# An antibody Fv against a 3-oxoacyl-ACP synthase

The surface this antibody covered was a patch of beta strands and neighbouring loops, with a glutamate toward one side, a histidine toward the other, and a loop bearing an alanine and a tyrosine. It belonged to a 3-oxoacyl-ACP synthase from the Bacillus cereus group, and the sequence used may be just one domain of that protein.

Target: MLEDQNKVNKPILTNASKERIQQSLQQSLQYNEEIFLSYYRNGYLHHLYITVTSIDPGNKSIHCLDAYGSHVQFKFEELIDIK

Starting antibody: VH: QVQLPESGPRLVKPSETLSLTCSVSGEPVKGKNVNWTWIRQHPGKGLEWIGNIARYDQAIYSPSLKTRLTISIDTSKNQFYLRLNSATAADTAVYYCARVLFLILGPGIGTVVMDVWGQGTTVTVSS VL: DIVMTQSPLSLPVTPGEPASISCRSSQSLLYSEGNNDLDWYLQKPGQSPQLLIYLASNRFSGVPDRFSGSGSGTYFTLKISRVEAEDVGVYYCMQNLQFPYTFGQGTKVEIK

Predicted starting complex, target first:
């Protein structure tokens, strides 16, 4: 109920932001480093910690473990920021 | 190397809070690629998962215990805790803490395991 | 919840002979091709559980190669090629595909 009232527009990414995201994904994949992902889904920004297990260019997606070790997946288009 | 001794009262009265401590030695409690878990074993029975806590203070609980259960971390003491409110005789068990280690073995191949366990502490809930 | 069912619940063995324990899950544990979130633990008498096998078939560090795991989907097997006296205890399968994590009932392995 309250979540519907707080929907936001999808952020527009700069080229610099896209480069930082790509670099962070590759670093997470290469070194098994946990990263803090912001992603846009269903009208909201969401945040969670992930570790990237694969980058799938064919399906334009990444496969990850979340902070609990559960399997999660994101489309490239959903990725907004990585810290 | 890594050791996880459990401590706390061995006897808890019904309706009181069951409180246990897991002391983490050999690594930081908020370490890389680790979470922490509580597991219990009722007398003569098998293992039951209670809950996990992630290093960012995010906890997830067994649905059967969720309304009574709190798991937390104290970084300054390098410990994590179990609090189970409103104890009953059904909570009598050996309680184990354990490390949840992330294993990433290759592209798309990742899991968690409970690779280090404490020695266990027996808690009896009785009048 | 994913229900884990082990068979047999009691397994008397003779040292030097093979042993086999099965575990069935109420749902598939496959999360990607060839990868199942199924672990095996051993609890020796008077001890805490210890990890033996993860992802259905991978031996954890320090686990003797007489232990092997196999299976996929909903049916899994732990085998001990030649049982030794130190292998006695209760073996548990466990799934960590989804919360709550759930264990099988245990299989008690003991010397005849």
């Amino acid at each position: 109920m309250l979540e519907d009232q707080n929907k936001v527009n999808k952020p527009i990414l700069t080229n610099a932001s896209k480069e930082r995201i790509q670099q962070s994904l590759q670093q997470s994949l290469q070194y098994n480093e946990e990263i803090f992902l912001s992603y846009y889904r269903n009208g909201y920004l969401h945040h969670l910690y992930i570790t990237v297990t694969s980058i799938d260019p064919g399906n334009k997606s990444i496969h990850c473990l979340d902070a609990y070790g559960s399997h999660v997946q994101f489309k490239f288009e959903e990725l907004i920021d990585i810290k | 190397q890594v050791q996880l001794p459990e401590s706390g009262p061995r006897l808890v009265k019904p309706s009181e809070t069951l409180s246990l401590t897991c002391s983490v030695s050999g690594e930081p409690v908020k370490g890389k690629n680790v979470n922490w878990t509580w597991i219990r074993q009722h007398p003569g029975k098998g293992l039951e998962w209670i809950g996990n806590i992630a290093r960012y203070d995010q906890a997830i609980y067994s649905p059967s215990l969720k309304t009574r259960l709190t798991i937390s971390i104290d970084t300054s003491k390098n410990q994590f805790y179990l609090r189970l409110n409103s104890a009953t005789a059904a909570d009598t068990a050996v309680y184990y803490c354990a490390r949840v280690l992330f294993l990433i073995l290759g592209p798309g191949i990742g899991t968690v395991v409970m690779d280090v366990w404490g020695q266990g502490t027996t808690v009896t809930v009785s009048s | 919840d994913i229900v884990m069912t082990q068979s047999p619940l009691s397994l008397p063995v003779t040292p030097g002979e093979p042993a086999s324990i099965s575990c069935r899950s109420s749902q598939s544990l496959l999360y990607s091709e060839g990868n199942n979130d199924l672990d095996w633990y051993l609890q020796k008498p008077g001890q805490s559980p210890q990890l033996l096998i993860y992802l259905a078939s991978n031996r954890f560090s320090g686990v003797p190669d007489r232990f092997s795991g196999s299976g996929s989907g909903t049916y899994f097997t732990l085998k001990i090629s030649r049982v030794e006296a130190e292998d006695v205890g209760v073996y548990y399968c466990m799934q960590n595909l989804q919360f709550p994590y759930t264990f099988g009932q245990g299989t008690k392995v003991e010397i005849k």

Every structure here was a prediction, and every change in binding was computed from those modelled interfaces, not measured. Antibody residues carry HC or LC, for heavy or light chain, and are numbered sequentially along each chain. Residues without a chain label belong to the target. Each mutant was made from the best design so far, the baseline, and compared with it.

## 1. HC Val112

We began in CDR-H3, with HC valine 112 to proline, and the predicted effect was strongly negative. The valine had rested against Gly69, whose lack of a side chain lets a small hydrophobic group approach the backbone. With proline, no reliable pose emerged. Its ring restricts the backbone and removes an amide hydrogen, which may have distorted the loop. The starting design remained the baseline.

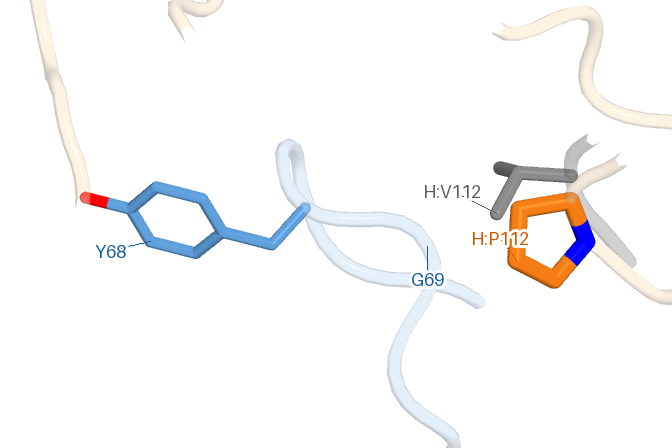
HC valine 112 to proline near target Tyr68 and Gly69, with the old side chain in gray, the new one in orange and target residues in blue. Here and below, any dashes link polar atoms that lie close in one sampled model; some don't hold up in repeat predictions, and the text doesn't count them.

## 2. HC Ala54

Changing HC alanine 54 to asparagine, in CDR-H2, gave a mutant that was predicted to bind better. The alanine had touched Tyr68, whereas the asparagine lay against Ala67. No hydrogen bond to the target appeared, so the somewhat longer side chain may simply have fitted this loop more closely. This mutant became the baseline.

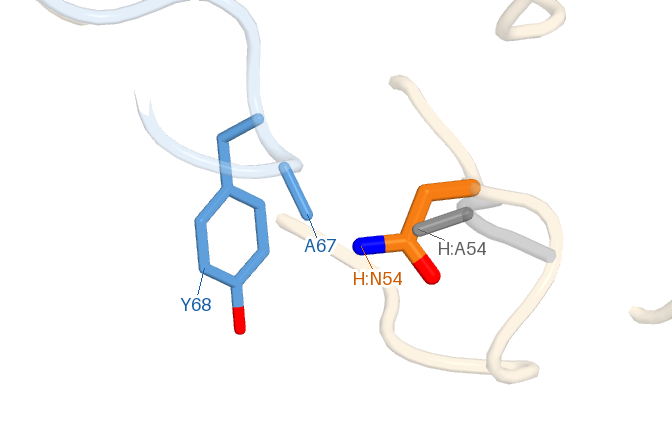
HC alanine 54 to asparagine beside target Ala67 and Tyr68.

## 3. HC Phe102 and LC Leu97

Next came HC phenylalanine 102 to aspartate together with LC leucine 97 to methionine, and the pair scored far below the baseline. The phenylalanine, in CDR-H3, had covered Gly69, while the leucine, in CDR-L3, had only grazed His71. The mutant could not be placed with confidence. Burying a charge where a ring had been is a plausible cost, but the mutations could not be judged separately. Neither was kept.

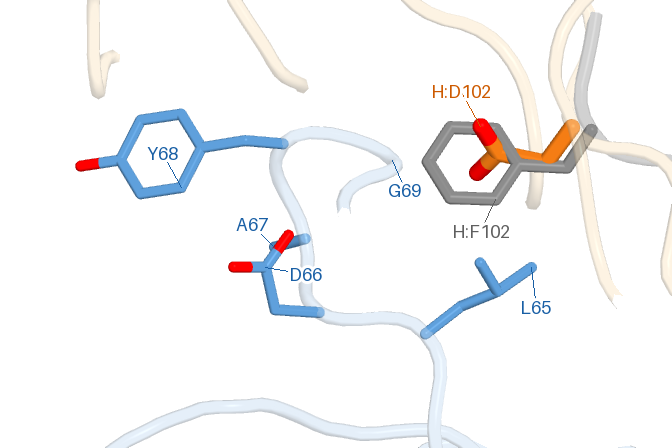
HC phenylalanine 102 to aspartate, laid onto the earlier pose, with target Leu65, Asp66, Ala67, Tyr68 and Gly69.

## 4. HC Gly106

HC glycine 106 to threonine, also in CDR-H3, was predicted to bind much worse. The glycine had merely brushed Thr53; the threonine made no lasting contact, and the antibody shifted on the target. Glycine can adopt backbone angles that a branched residue resists, so its value may have lain in shaping the loop. It stayed.

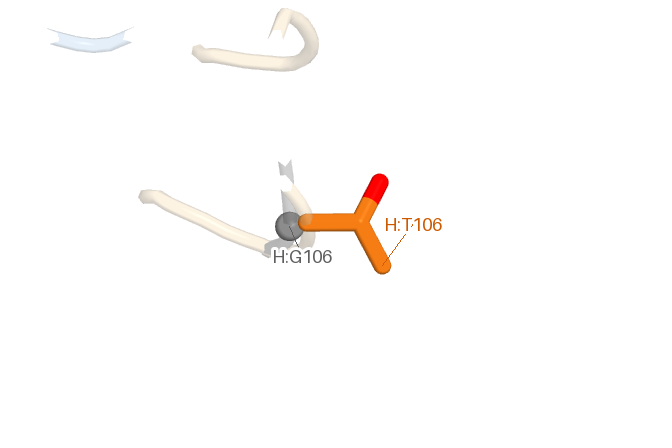
HC glycine 106 to threonine, with no target residue close enough to be drawn.

## 5. HC Gly110

With HC glycine 110 to histidine, further along the same loop, the predicted effect was large and positive. This glycine had been just within reach of Leu65 and His71. The histidine settled against Thr53, Leu65 and His71, and hydrogen-bonded to His71. An imidazole offers both a flat face and polar nitrogens, which apparently suited an unfilled space over these strands.

Elsewhere, HC Asn54 gained contact with Tyr68 and HC Phe102 with Ala67 and Tyr68, while HC Ile104 let go of Thr51. We now had a baseline carrying HC Asn54 and HC His110.

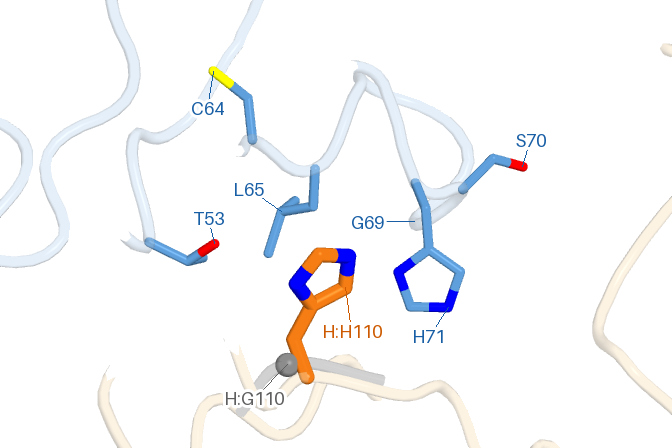
HC glycine 110 to histidine among target Thr53, Cys64, Leu65, Gly69, Ser70 and His71.

## 6. HC Ala59

HC alanine 59 to histidine scored about level with the baseline. At this CDR-H2 position, old and new side chains alike only skimmed Tyr68, suggesting that the added ring had little to engage. The baseline did not change.

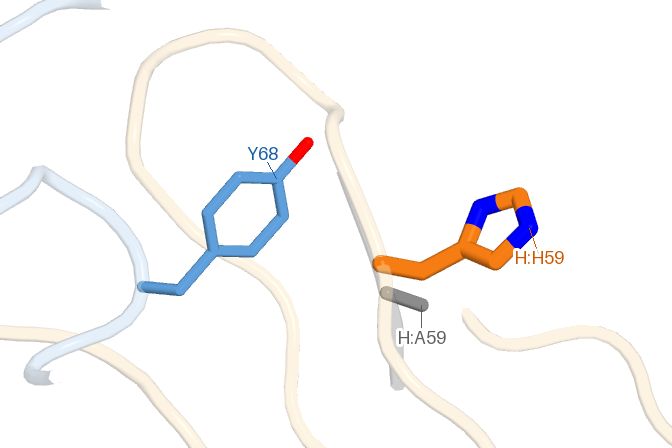
HC alanine 59 to histidine near target Tyr68.

## 7. HC Phe102 and LC Tyr31

For HC phenylalanine 102 to alanine, combined with LC tyrosine 31 to glutamine, the predicted effect was strongly negative. The phenylalanine had spanned Leu65, Ala67, Tyr68 and Gly69, and the tyrosine, in CDR-L1, had leaned on His71. The mutant adopted a different pose, with the alanine against Pro57 and Phe76 and the glutamine lacking any stable partner. Losing both rings probably left too little to hold the original arrangement, though their separate shares were unknown. Both mutations were dropped.

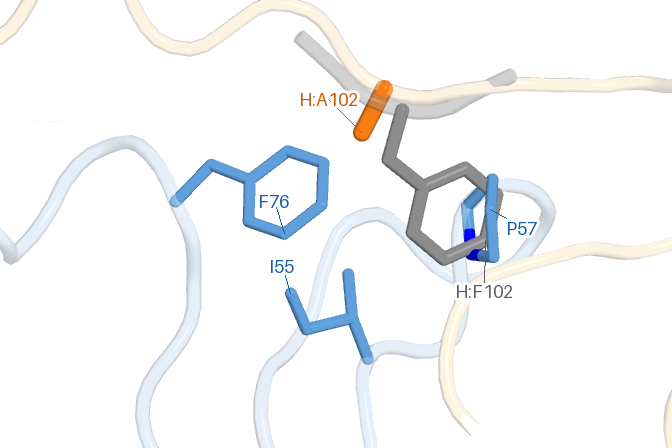
HC phenylalanine 102 to alanine, with the old binder laid onto the new pose, near target Ile55, Pro57 and Phe76.

## 8. HC Phe102

HC phenylalanine 102 to methionine was predicted to bind about as well as the baseline. Methionine held on to Leu65 and Gly69 but gave up Ala67 and Tyr68, while HC Ile104 picked up Thr53. A sizeable nonpolar side chain thus seemed sufficient here, even without a ring. With no clear gain, phenylalanine stayed.

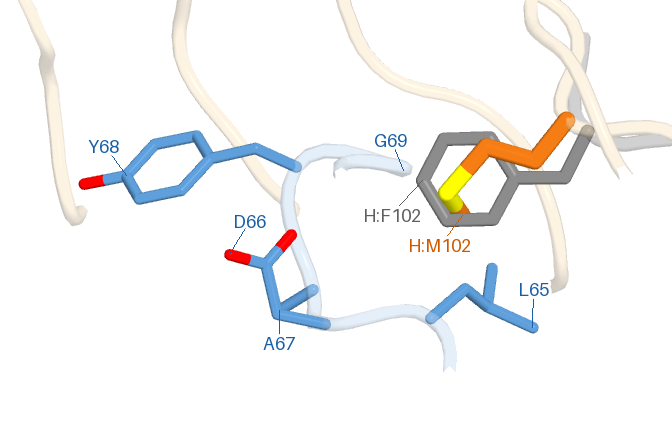
HC phenylalanine 102 to methionine with target Leu65, Asp66, Ala67, Tyr68 and Gly69.

## 9. HC Arg55 and HC Ile104

The mutant pairing HC arginine 55 to aspartate with HC isoleucine 104 to methionine scored far below the baseline. The arginine, in CDR-H2, had formed a salt bridge with Glu34, and the isoleucine, in CDR-H3, had sat against Asn32 and Leu65. Afterwards there was no dependable pose. Facing a glutamate with another negative charge was the likelier problem, although the methionine may have contributed. Neither went forward.

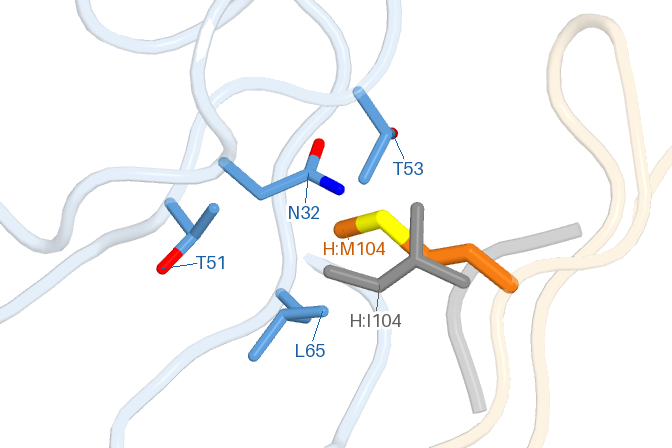
HC isoleucine 104 to methionine, laid onto the earlier pose, with target Asn32, Thr51, Thr53 and Leu65.

## 10. HC Tyr56

Changing HC tyrosine 56 to valine, in CDR-H2, had a large negative predicted effect. The tyrosine had hydrogen-bonded to Glu34 and lain against Glu34, Tyr49 and Ala67. Valine kept no consistent contact, the pose moved, and HC Phe102 lost Ala67. A short side chain with no polar group presumably could neither reach this surface nor engage the glutamate. The mutation was set aside.

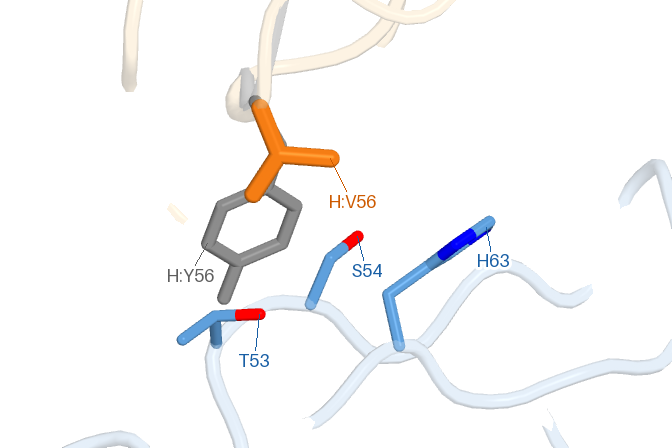
HC tyrosine 56 to valine, with the old binder laid onto the new pose, near target Thr53, Ser54 and His63.

## 11. HC Phe102

HC phenylalanine 102 to tyrosine was predicted to bind far worse. The ring still met Leu65, Tyr68 and Gly69, and it exchanged packing on Ala67 for hydrogen bonds to the backbone of Ala67 and Gly69. HC His110 gained a hydrogen bond to Thr53, while HC Asn54 lost Tyr68.

These contacts did not readily explain so large a drop. Since methionine was tolerated, the site may prefer a nonpolar occupant, with the hydroxyl costing more to bury than its bonds repaid. Phenylalanine was retained.

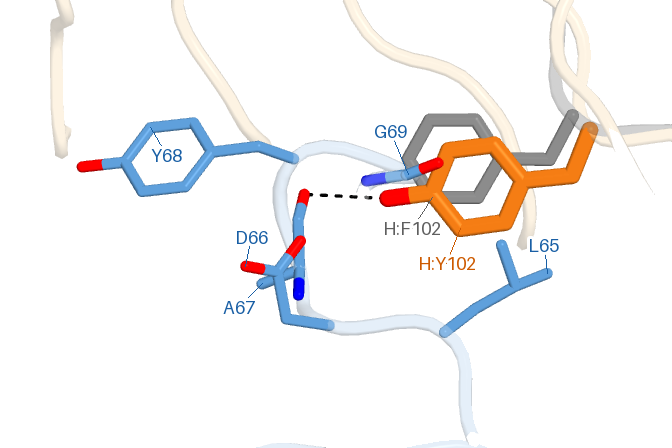
HC phenylalanine 102 to tyrosine with target Leu65, Asp66, Ala67, Tyr68 and Gly69.

## 12. LC Phe99

In CDR-L3, LC phenylalanine 99 to tyrosine scored below the baseline. The phenylalanine had packed against Tyr68, and the tyrosine replaced that contact with a hydrogen bond to the backbone of the same residue. The ring packing was apparently worth more than the polar bond, and the baseline stood.

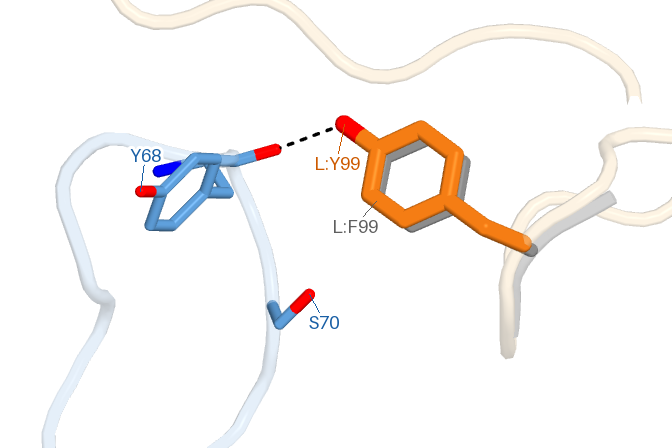
LC phenylalanine 99 to tyrosine beside target Tyr68 and Ser70.

## 13. LC Phe99 and LC Tyr101

LC phenylalanine 99 to tryptophan, made alongside LC tyrosine 101 to serine, was predicted to bind much worse. The tryptophan preserved the packing on Tyr68 and added a hydrogen bond to Ser70, while the serine lost the tyrosine's faint touch on Tyr68. HC His110 again bonded to Thr53, and HC Asn54 again lost Tyr68.

The contacts left the size of the loss unexplained. The bulkier ring may have crowded the site, or LC Tyr101 may have supported the surrounding loops. Both mutations were discarded.

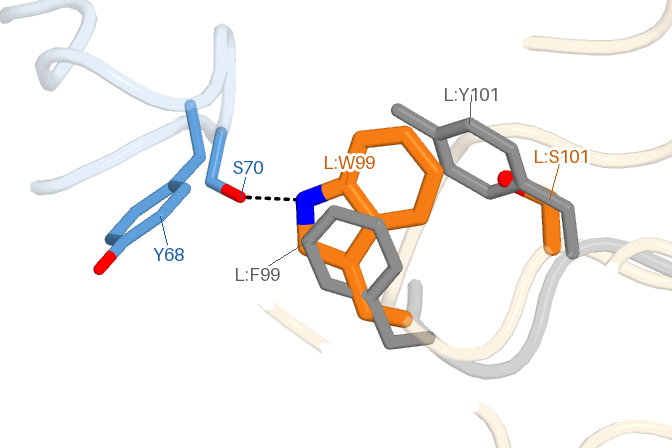
LC phenylalanine 99 to tryptophan and LC tyrosine 101 to serine, with target Tyr68 and Ser70.

## 14. LC Tyr31

The predicted effect of LC tyrosine 31 to asparagine was strongly negative. Like the tyrosine, the asparagine touched His71, and it added a hydrogen bond there. HC His110 gained a backbone hydrogen bond with His71, and LC Glu33 bonded to Thr53 and met His71. However, HC Asn54 lost Tyr68, and HC Phe102 lost Leu65 and Ala67. The new polar contacts seemed a poor trade for a broad ring and that heavy-chain packing, so tyrosine remained.

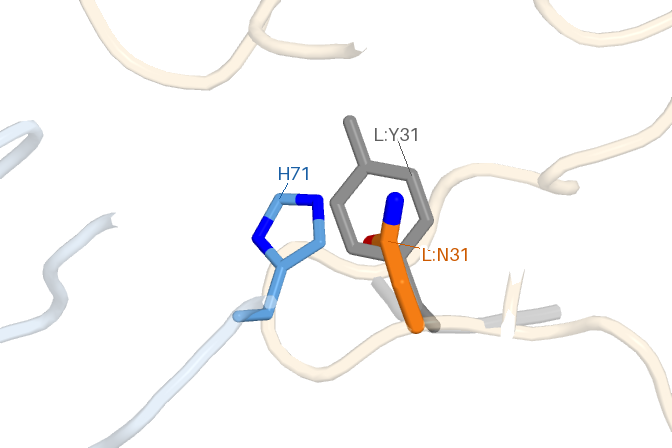
LC tyrosine 31 to asparagine beside target His71.

## 15. HC Asn35

HC asparagine 35 to aspartate, in CDR-H1, scored far below the baseline. The asparagine had hydrogen-bonded to the backbone of Ala67, and the mutant yielded no trustworthy pose. Aspartate has nearly the same shape, but it is charged and cannot donate a hydrogen bond to a backbone carbonyl, which probably accounted for the loss. It was not kept.

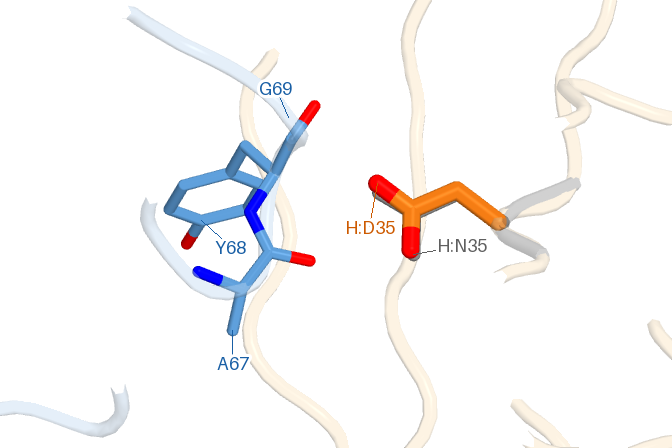
HC asparagine 35 to aspartate, laid onto the earlier pose, with target Ala67, Tyr68 and Gly69.

## 16. LC Tyr31

With LC tyrosine 31 to threonine, the antibody was predicted to bind far worse. Threonine still touched His71, and LC Glu33 gained hydrogen bonds to Thr53 and Ser54 and a contact with His63. But HC Phe102 lost Leu65, as it had with asparagine here. The large ring may therefore have helped seat the whole antibody, in a way smaller side chains could not. The baseline kept its tyrosine.

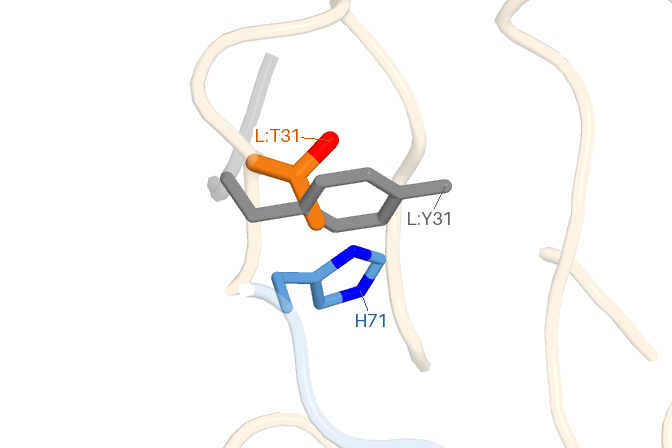
LC tyrosine 31 to threonine beside target His71.

## 17. HC Asn33 and HC Tyr56

HC asparagine 33 to lysine, together with HC tyrosine 56 to histidine, scored above the baseline. The asparagine, in CDR-H1, had made no persistent contact. The longer lysine lay along Asn32 and hydrogen-bonded to its backbone and to Thr51. The histidine lost Ala67 but, unlike valine earlier, preserved the hydrogen bond to Glu34 and the packing on Glu34 and Tyr49.

Lysine may have added reach while histidine maintained the tyrosine's role, but neither was tried alone, so the gain belonged to the pair. Both were carried forward.

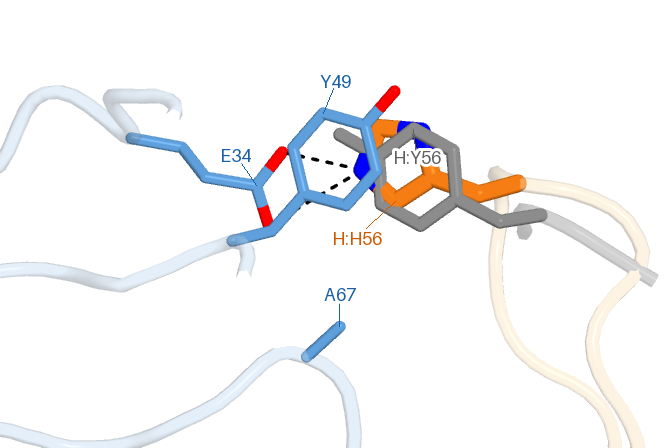
HC tyrosine 56 to histidine with target Glu34, Tyr49 and Ala67.

## What the target asked of a binder

That mutant was the best design overall, with HC Lys33, HC Asn54, HC His56 and HC His110 and an unchanged light chain. It was predicted to bind far better than the start, through a confidently modelled interface.

Final antibody: VH: QVQLPESGPRLVKPSETLSLTCSVSGEPVKGKKVNWTWIRQHPGKGLEWIGNINRHDQAIYSPSLKTRLTISIDTSKNQFYLRLNSATAADTAVYYCARVLFLILGPGIHTVVMDVWGQGTTVTVSS VL: DIVMTQSPLSLPVTPGEPASISCRSSQSLLYSEGNNDLDWYLQKPGQSPQLLIYLASNRFSGVPDRFSGSGSGTYFTLKISRVEAEDVGVYYCMQNLQFPYTFGQGTKVEIK

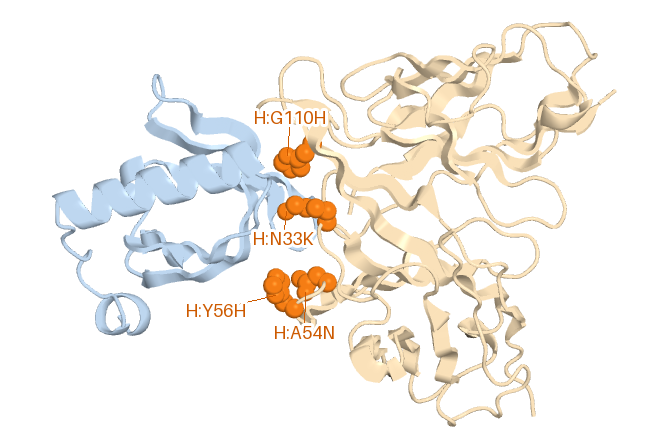
The final complex, with the target in pale blue, the binder in pale orange and side chains that differ from the start as orange spheres.

Around Leu65 and the Ala67 to Gly69 stretch, the predictions favored close packing, from phenylalanine or methionine at HC 102, phenylalanine at LC 99, valine at HC 112 and asparagine at HC 54. They also favored a neutral hydrogen-bonding amide at HC 35, facing the Ala67 backbone.

At His71, they favored histidine at HC 110 and an aromatic ring at LC 31. The hydrogen bonds from LC Asp37 to His71 and from the HC Gly108 backbone to Thr53 persisted, but those positions were never varied. Toward Glu34, the preferred designs had a positive charge at HC 55 and a hydrogen-bonding ring at HC 56, with the best also reaching Asn32 and Thr51 through lysine at HC 33.

The predictions argued against proline at HC 112, threonine in place of HC Gly106, and shrinking the rings at HC 56 or LC 31 to small side chains. They disfavored aspartate at HC 35 and, less certainly because those mutations came in pairs, at HC 55 and HC 102. Extra hydrogen bonds were no guarantee of a predicted gain: the model favored them where existing packing was largely preserved, and disfavored adding a hydroxyl to either phenylalanine beside Tyr68.